The surface covered by this nanobody was a largely hydrophobic stretch of β-strand flanked by helices. It belonged to the putative regulatory protein B5G37_04640, from Bacillota.

Target sequence: MQLINIGFGNVVSARRVIAVVSPESAPIKRLGQEARDRGMLIDASFGRKTKSVLIMDSGHVVWSSLTPDVLEQRFTTQTQEDGQMGEEE

Starting nanobody: QVQLVETGGGLVQAGGSLRLSCATSGFNVEYVAMGWYRQAPGKERELVASISIEGNTKYADSVKGRFTISRDNAKNTISLEMNSLKPDDTAVYYCNIIKFLGRPGDNWGQGTQVTVSS

Folding the sequences together gives this model.
């Protein structure tokens, strides 16, 4: 199972991430507010500026202080590390 | 669970038109960028059209001016209107989430075949 580090040692399962999006658009700000109101918001930015929003297949919304580009690079790097174990695919 | 179902393909003569539809479930198209991809025999799957969360569209040079991507948030669908079709457009067409601002989502539908005869 591929894990993506989203900052401060926190990880999410790559296969459970639907998308990584910018926090700057109005629809994503509304999504974050709705998630907070329902107790489905996970703030992994730890007081720093949110730079990415991860939409999870569970309905959770995760805030990270890492940019989408950095997260994408970690997905690629994590795939390379896990690829040695999962060369079957 | 993310599911994507493509429809609307078929056999059409060059110069013709088709409209593809993508029914989605397990997520809301409103909150993600979406794309249409195609894969011709012996070739890699390629992104041909995308639509951002804000509604901005981008197209591969090979389809600009002929293809139009659209999104219907109420129906949770995206569509691809294809005009002035060419034999080189022959491929299986897939929709998907653009997961990491440039990478497709992990789940693919079966796709819909578009065949353009000369």

All structures here were predicted, and every binding outcome was computed from them rather than measured. Residues are numbered sequentially along each chain, not by an antibody scheme.

In the starting model, the target's strand from I18 to V21 ran through the middle of the site. The binder's CDR1 and CDR2 reached target P27, I28, R30 and L31 in one helix, while CDR3 reached E72, F75 and T76 in another. Each design was made from and compared with the current lead, the best design up to that point, beginning with the starting nanobody.

## Design 1: K99→P

The binder's K99, in CDR3, hydrogen-bonded to the backbone of target A14 and V17 and lay against V17. Its own backbone also formed a hydrogen bond with that of target V20. In silico, the K99→P variant's affinity fell far below that of the starting nanobody, which remained the current lead.

The variant could not be placed on the target with confidence. Proline lacks both a backbone NH and lysine's long, amine-tipped side chain, so it probably disrupted both kinds of hydrogen bond.

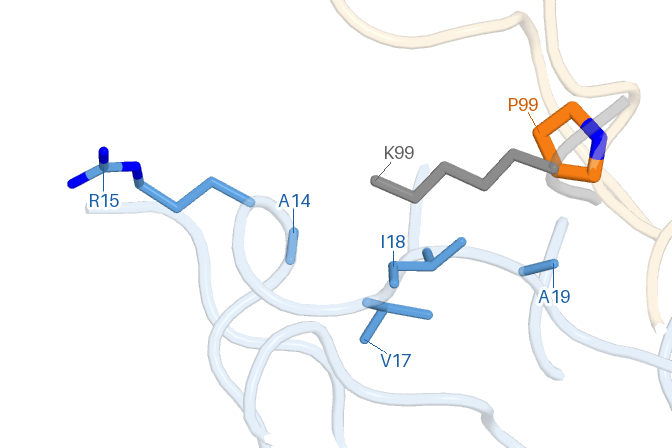
K99→P laid onto the earlier pose near target A14, R15, V17, I18 and A19, with the old side chain gray, the new one orange and target residues blue. Throughout, dashed lines are the polar contacts of just the one model drawn; the text counts only contacts that most of the models share.

## Design 2: E30→Q and Y31→I

In the binder's CDR1, E30 formed a salt bridge with target R30, and Y31 rested on target P27, I28 and L31. Once E30→Q and Y31→I were introduced, the predicted interaction weakened sharply, and neither was kept.

No reliable pose emerged. Glutamine removes the charge needed for a salt bridge, and isoleucine cannot spread across a helix as an aromatic ring does. Either loss could have been responsible.

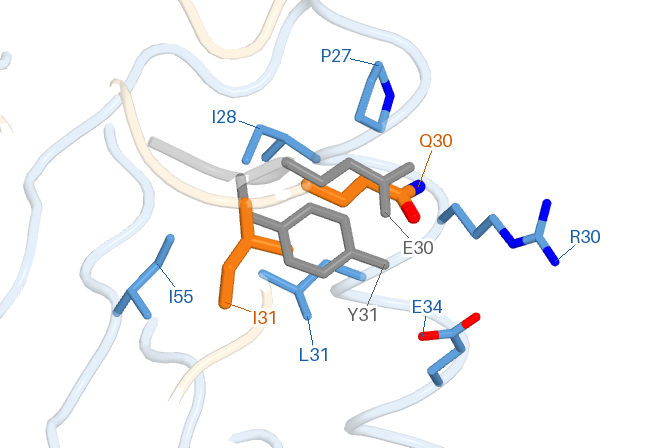
E30→Q and Y31→I, with target P27, I28, R30, L31, E34 and I55.

## Design 3: L101→P

The binder's L101, in CDR3, had no consistent contact with the target. In the L101→P variant, the modelled interaction was strengthened, and this design became the current lead.

P101 only grazed target E72, but binder I97 now settled against target I18. With so little direct contact, proline probably acted through the loop, restricting its backbone to a shape that suited the site.

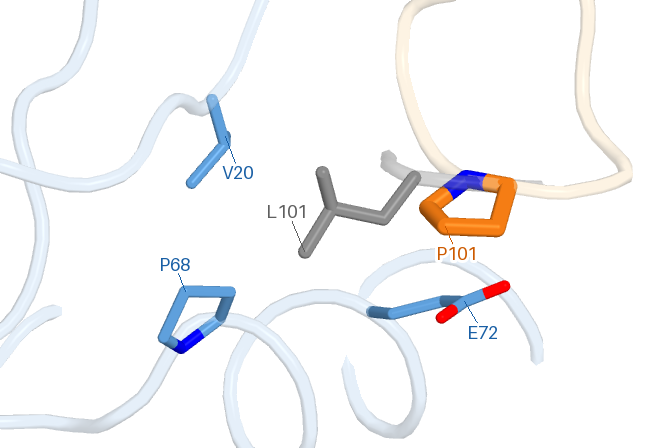
L101→P, with target V20, P68 and E72.

## Design 4: K99→I and P101→L

In the current lead, binder K99 retained its hydrogen bonds and also leaned on target F75, while P101 brushed target E72. Together, K99→I and P101→L seemed to hurt predicted binding badly, and the pair was dropped.

The prediction gave no trustworthy arrangement of the complex. Restoring leucine undid the previous gain, and isoleucine has no side-chain donor for the target's backbone. Both may have contributed.

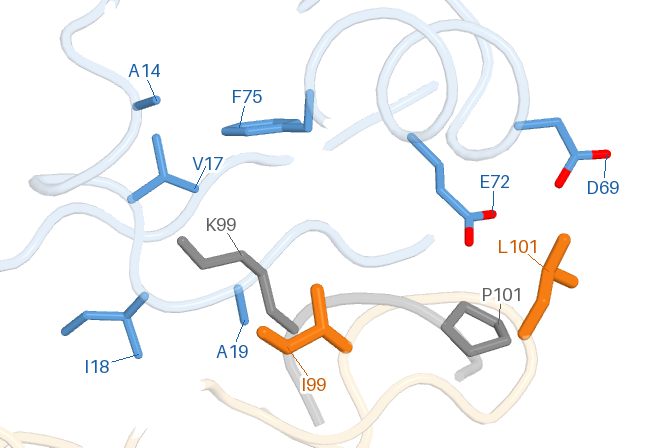
K99→I and P101→L, with target A14, V17, I18, A19, D69, E72 and F75.

## Design 5: P101→Y

This replacement put a large aromatic residue where the binder's proline had lightly touched target E72. The computed interaction of the P101→Y variant lost strength against the current lead, so proline stayed.

Y101 made only a glancing contact with target D69. Elsewhere, binder I97 lost its packing against target I18, as did binder K99 against target F75. These losses supported the idea that proline helped position its neighbours.

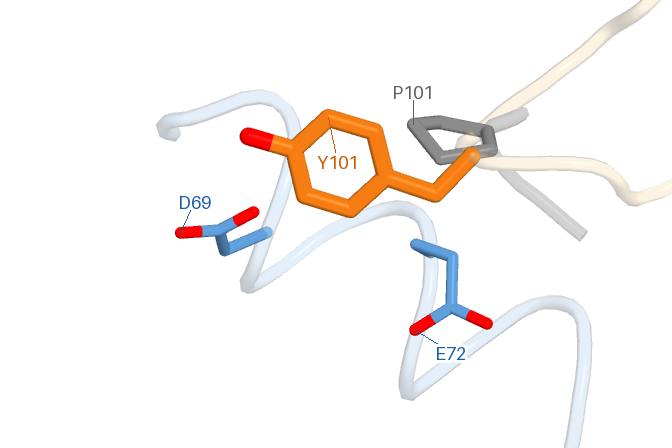
P101→Y, with target D69 and E72.

## Design 6: F100→L

The binder's F100, in CDR3, sat between the target's strand and a helix, touching V20, L71, E72 and F75. The F100→L variant's predicted affinity improved, and it became the current lead, carrying P101 with it.

L100 kept the contacts with target V20, E72 and F75 but gave up L71, so extra contact did not explain the gain. A smaller hydrophobic side chain may simply have fitted this space with less strain.

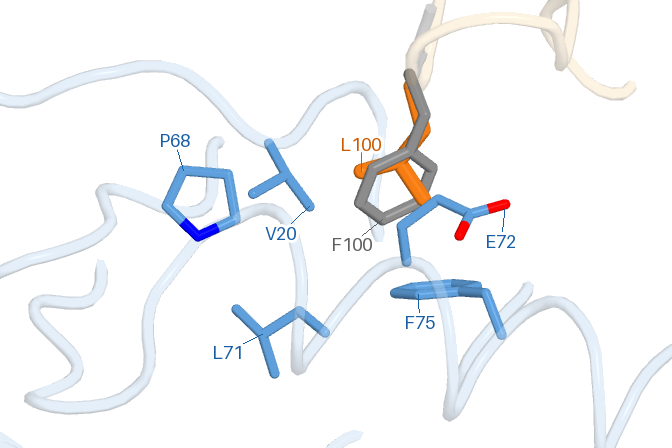
F100→L, with target V20, P68, L71, E72 and F75.

## Design 7: I98→Y

The binder's I98, also in CDR3, scarcely reached target A19. With I98→Y in place, the modelled interaction weakened, and the current lead was unchanged.

Y98 had the same marginal contact with A19. The larger ring found nothing new on the target, and the contacts did not account for the decline.

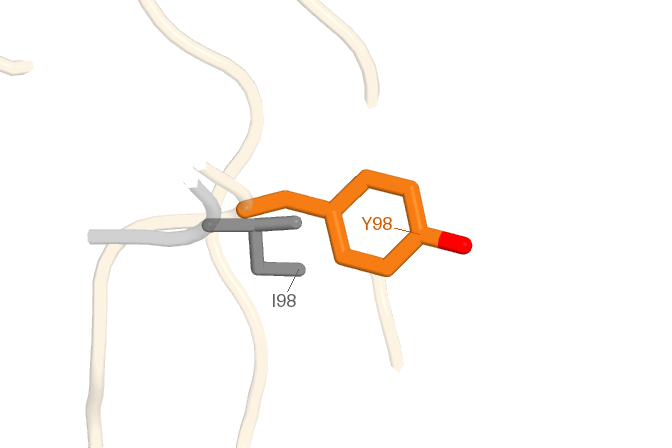
I98→Y, with no target residue close enough to be drawn.

## Design 8: F27→V and D106→K

The binder's F27, in CDR1, lay against target I18, while D106, in CDR3, skimmed target A14 and R15. In the variant with F27→V and D106→K, the predicted interaction was weakened, and both replacements were set aside.

V27 still met target I18, whereas K106 had no lasting contact. Valine may have covered I18 less fully, and a positive charge may have been unwelcome near target R15. This design could not separate the two effects.

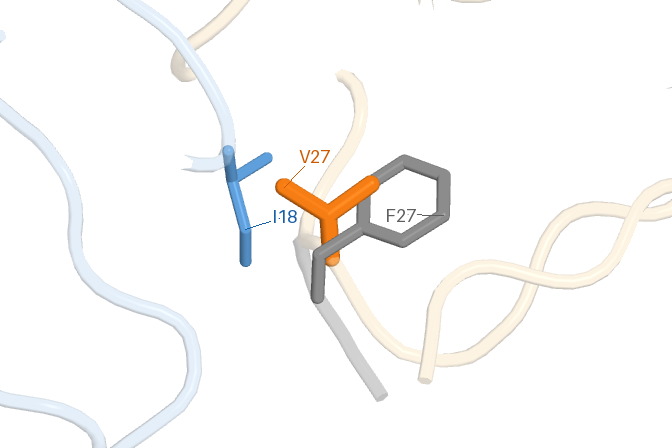
F27→V, with target I18.

## Design 9: I97→L and I98→Y

In the current lead's CDR3, I97 now made only light contact with target I18 and A19, and I98 with A19. The combination of I97→L and I98→Y appeared to help predicted binding, and both entered the current lead.

L97 packed against target I18, while Y98 still only grazed A19. Binder V32 lost its contact with target A19, and binder R103 its hydrogen bond to target T76. Because I98→Y alone had been unfavorable in the same background, the gain pointed to leucine, whose different branching may have fitted I18 better. Whether tyrosine helped once leucine was present remained unknown.

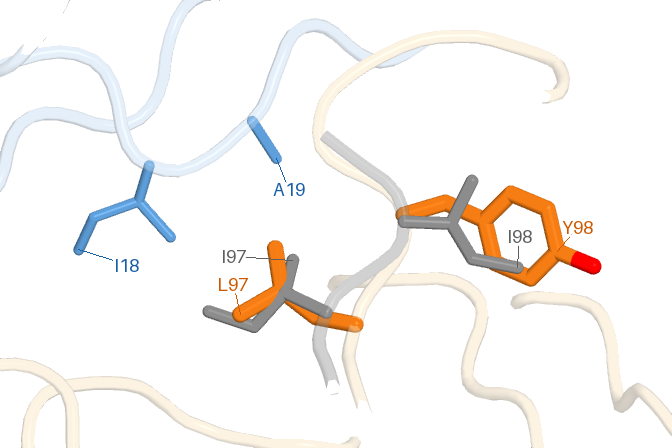
I97→L and I98→Y, with target I18 and A19.

## Design 10: I53→M and K99→P

The binder's I53, in CDR2, nestled against target V21, P27 and I28, and K99 still bonded to the backbone of target A14, V17 and V20. With I53→M and K99→P, the computed interaction lost much of its strength against the current lead, and the design was discarded.

No dependable pose was found. K99→P had already caused a similar collapse alone, making it the likely cause and leaving methionine's effect unresolved.

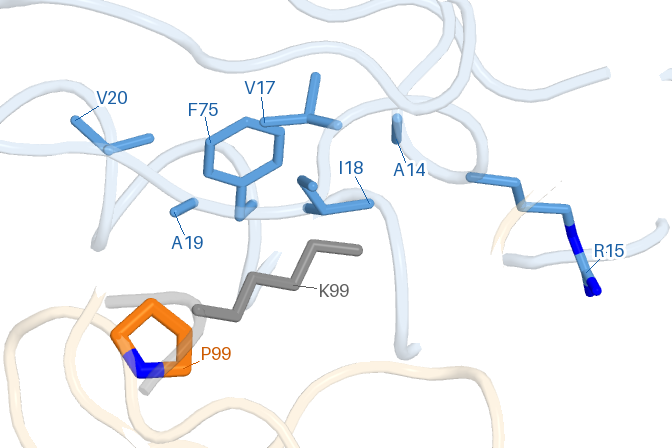
K99→P, with target A14, R15, V17, I18, A19, V20 and F75.

## Design 11: F27→I

The ring of binder F27 covered target I18, alongside binder V2 and L97. In silico, the F27→I variant's affinity declined steeply relative to the current lead, so phenylalanine was retained.

The binder's placement became uncertain. Like valine in design 8, isoleucine is hydrophobic but β-branched, and the flat ring may have been needed to cover I18 or support CDR1. The contacts did not explain why this design fared worse than the one containing valine.

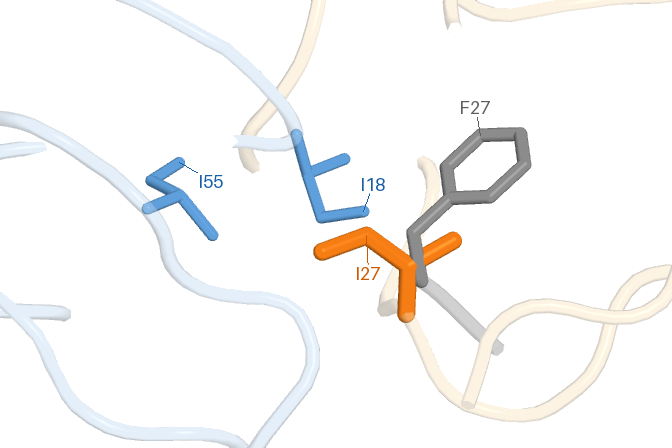
F27→I, with target I18 and I55.

## Design 12: K99→R

Besides hydrogen-bonding to the target's backbone, binder K99 lay against target V17 and F75. Once K99→R was introduced, the predicted interaction persisted at about the same strength, and the current lead kept its lysine.

R99 preserved the hydrogen bonds to target A14, V17 and V20 and the packing against F75, though not against V17. Binder P101 gained contact with target P68, and binder R103 formed a salt bridge with target E72, without a net benefit. Arginine probably served because it too carries positively charged hydrogen-bond donors on a long chain.

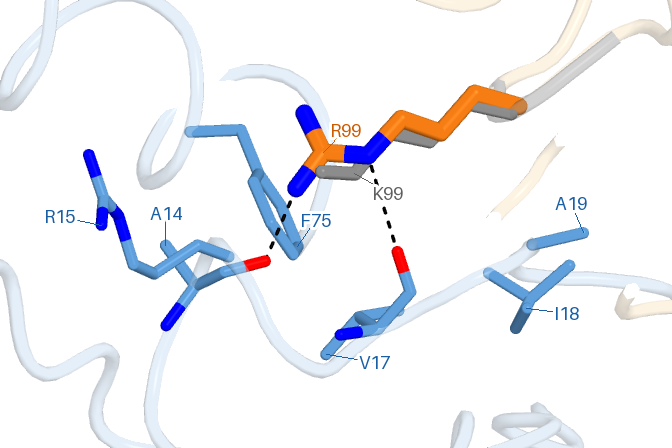
K99→R, with target A14, R15, V17, I18, A19 and F75.

## Design 13: Y31→E

The binder's Y31 covered the hydrophobic patch formed by target P27, I28 and L31. In the Y31→E variant, the modelled interaction was greatly weakened, and tyrosine stayed.

There was no credible pose to inspect. Glutamate would bring a charge onto a nonpolar surface, where shedding water is costly, and nearby target R30 apparently could not compensate.

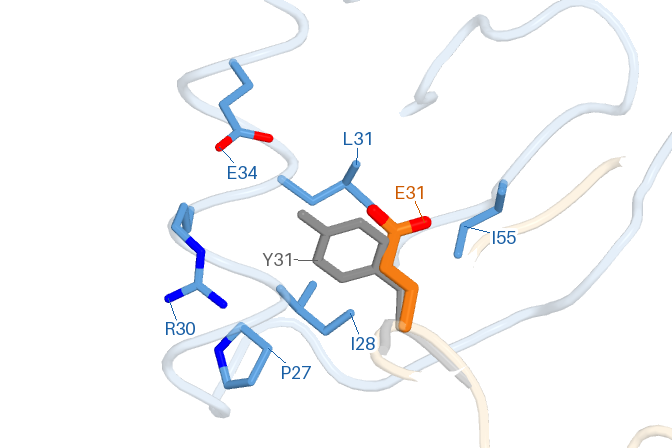
Y31→E laid onto the earlier pose, with target P27, I28, R30, L31, E34 and I55.

## Design 14: Y31→K

Here a positive side chain replaced the binder's ring over target P27, I28 and L31. Y31→K seemed to hurt predicted binding severely and was not carried forward.

Again, the complex could not be modelled confidently. Since both charges were unfavorable, the loss of ring packing was a likelier explanation than the sign of the charge.

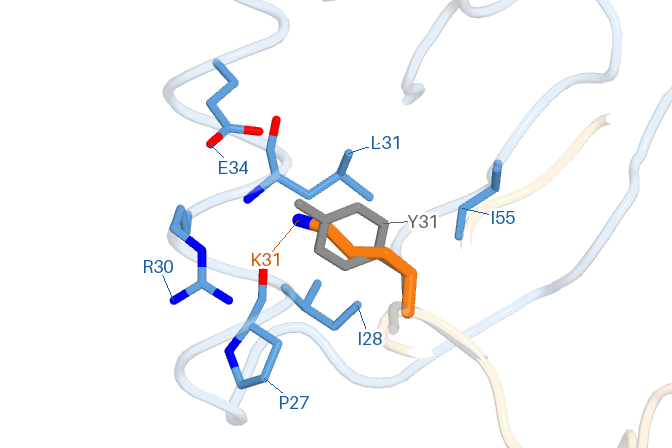
Y31→K laid onto the earlier pose, with target P27, I28, R30, L31, E34 and I55.

## Design 15: Y31→Q

Glutamine, polar but uncharged, took the place of binder Y31 on the same target patch. The computed interaction of the Y31→Q variant was far weaker than that of the current lead, which stood.

This variant also lacked a well-defined pose, so charge alone could not explain the earlier losses. Every replacement at this position, including isoleucine in design 2, had removed a broad aromatic face that probably suited the helix.

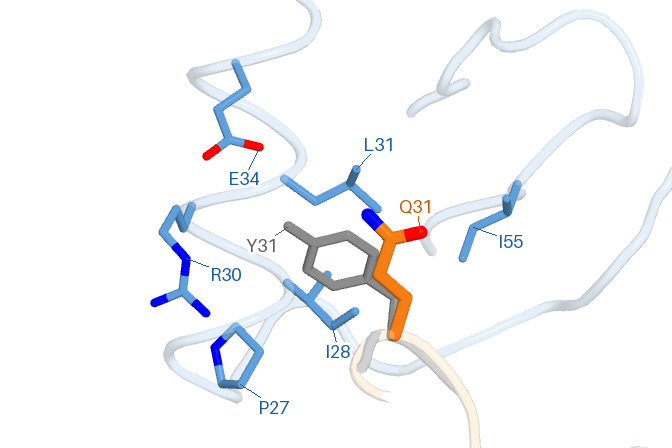
Y31→Q laid onto the earlier pose, with target P27, I28, R30, L31, E34 and I55.

## Design 16: E54→L and K99→Y

The binder's E54, in CDR2, rested against S25 in a target loop, while K99 held the backbone of target A14, V17 and V20. With E54→L and K99→Y, predicted affinity dropped far below that of the current lead, and neither was adopted.

No binding mode could be assigned reliably. Tyrosine's rigid, neutral ring probably could not reproduce lysine's side-chain hydrogen bonds, although leucine beside the polar S25 may also have had a cost.

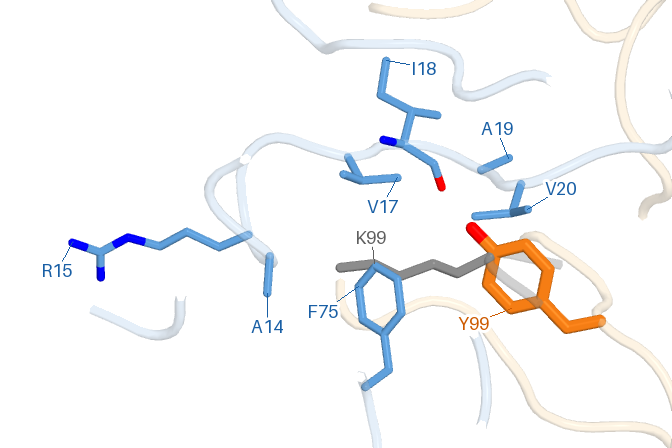
K99→Y, with target A14, R15, V17, I18, A19, V20 and F75.

## The final design and the target's preferences

The best design overall was design 9, which carried I97→L, I98→Y, F100→L and L101→P, all in CDR3. Its interface was modelled with confidence, and its predicted binding was far better than that of the starting nanobody.

Final sequence: QVQLVETGGGLVQAGGSLRLSCATSGFNVEYVAMGWYRQAPGKERELVASISIEGNTKYADSVKGRFTISRDNAKNTISLEMNSLKPDDTAVYYCNLYKLPGRPGDNWGQGTQVTVSS

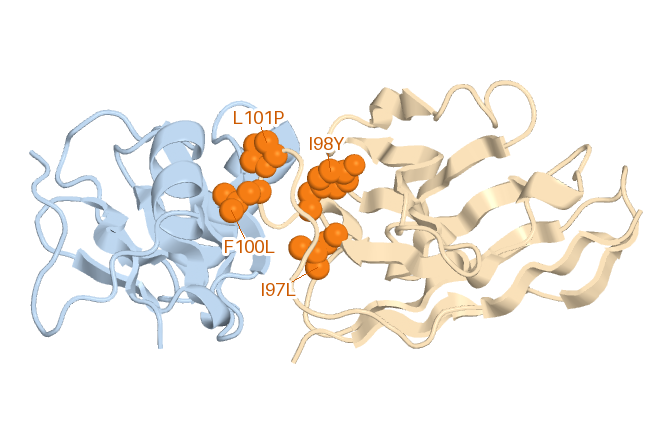
The whole final complex, with the target pale blue, the binder pale orange and the side chains that differ from the start as orange spheres.

The predictions favored a binder anchored by a long, positive side chain at position 99, lysine or arginine, able to hydrogen-bond to the backbone of target A14 and V17 while its main chain paired with V20. They also favored aromatic rings in CDR1, with F27 over target I18 and Y31 over target P27, I28 and L31. Around the anchor, they preferred leucine at 97 against target I18, leucine at 100 against target V20, E72 and F75, and proline at 101, probably to shape the loop. Binder E30, I53 and E54 kept their contacts in the final design, but none was replaced alone, so their importance remained uncertain.

The models argued against proline at binder position 99, and probably against other hydrophobic residues there. They also disfavored charged or small polar residues at 31, β-branched residues at 27, and exchanging the proline at 101 for a bulkier side chain.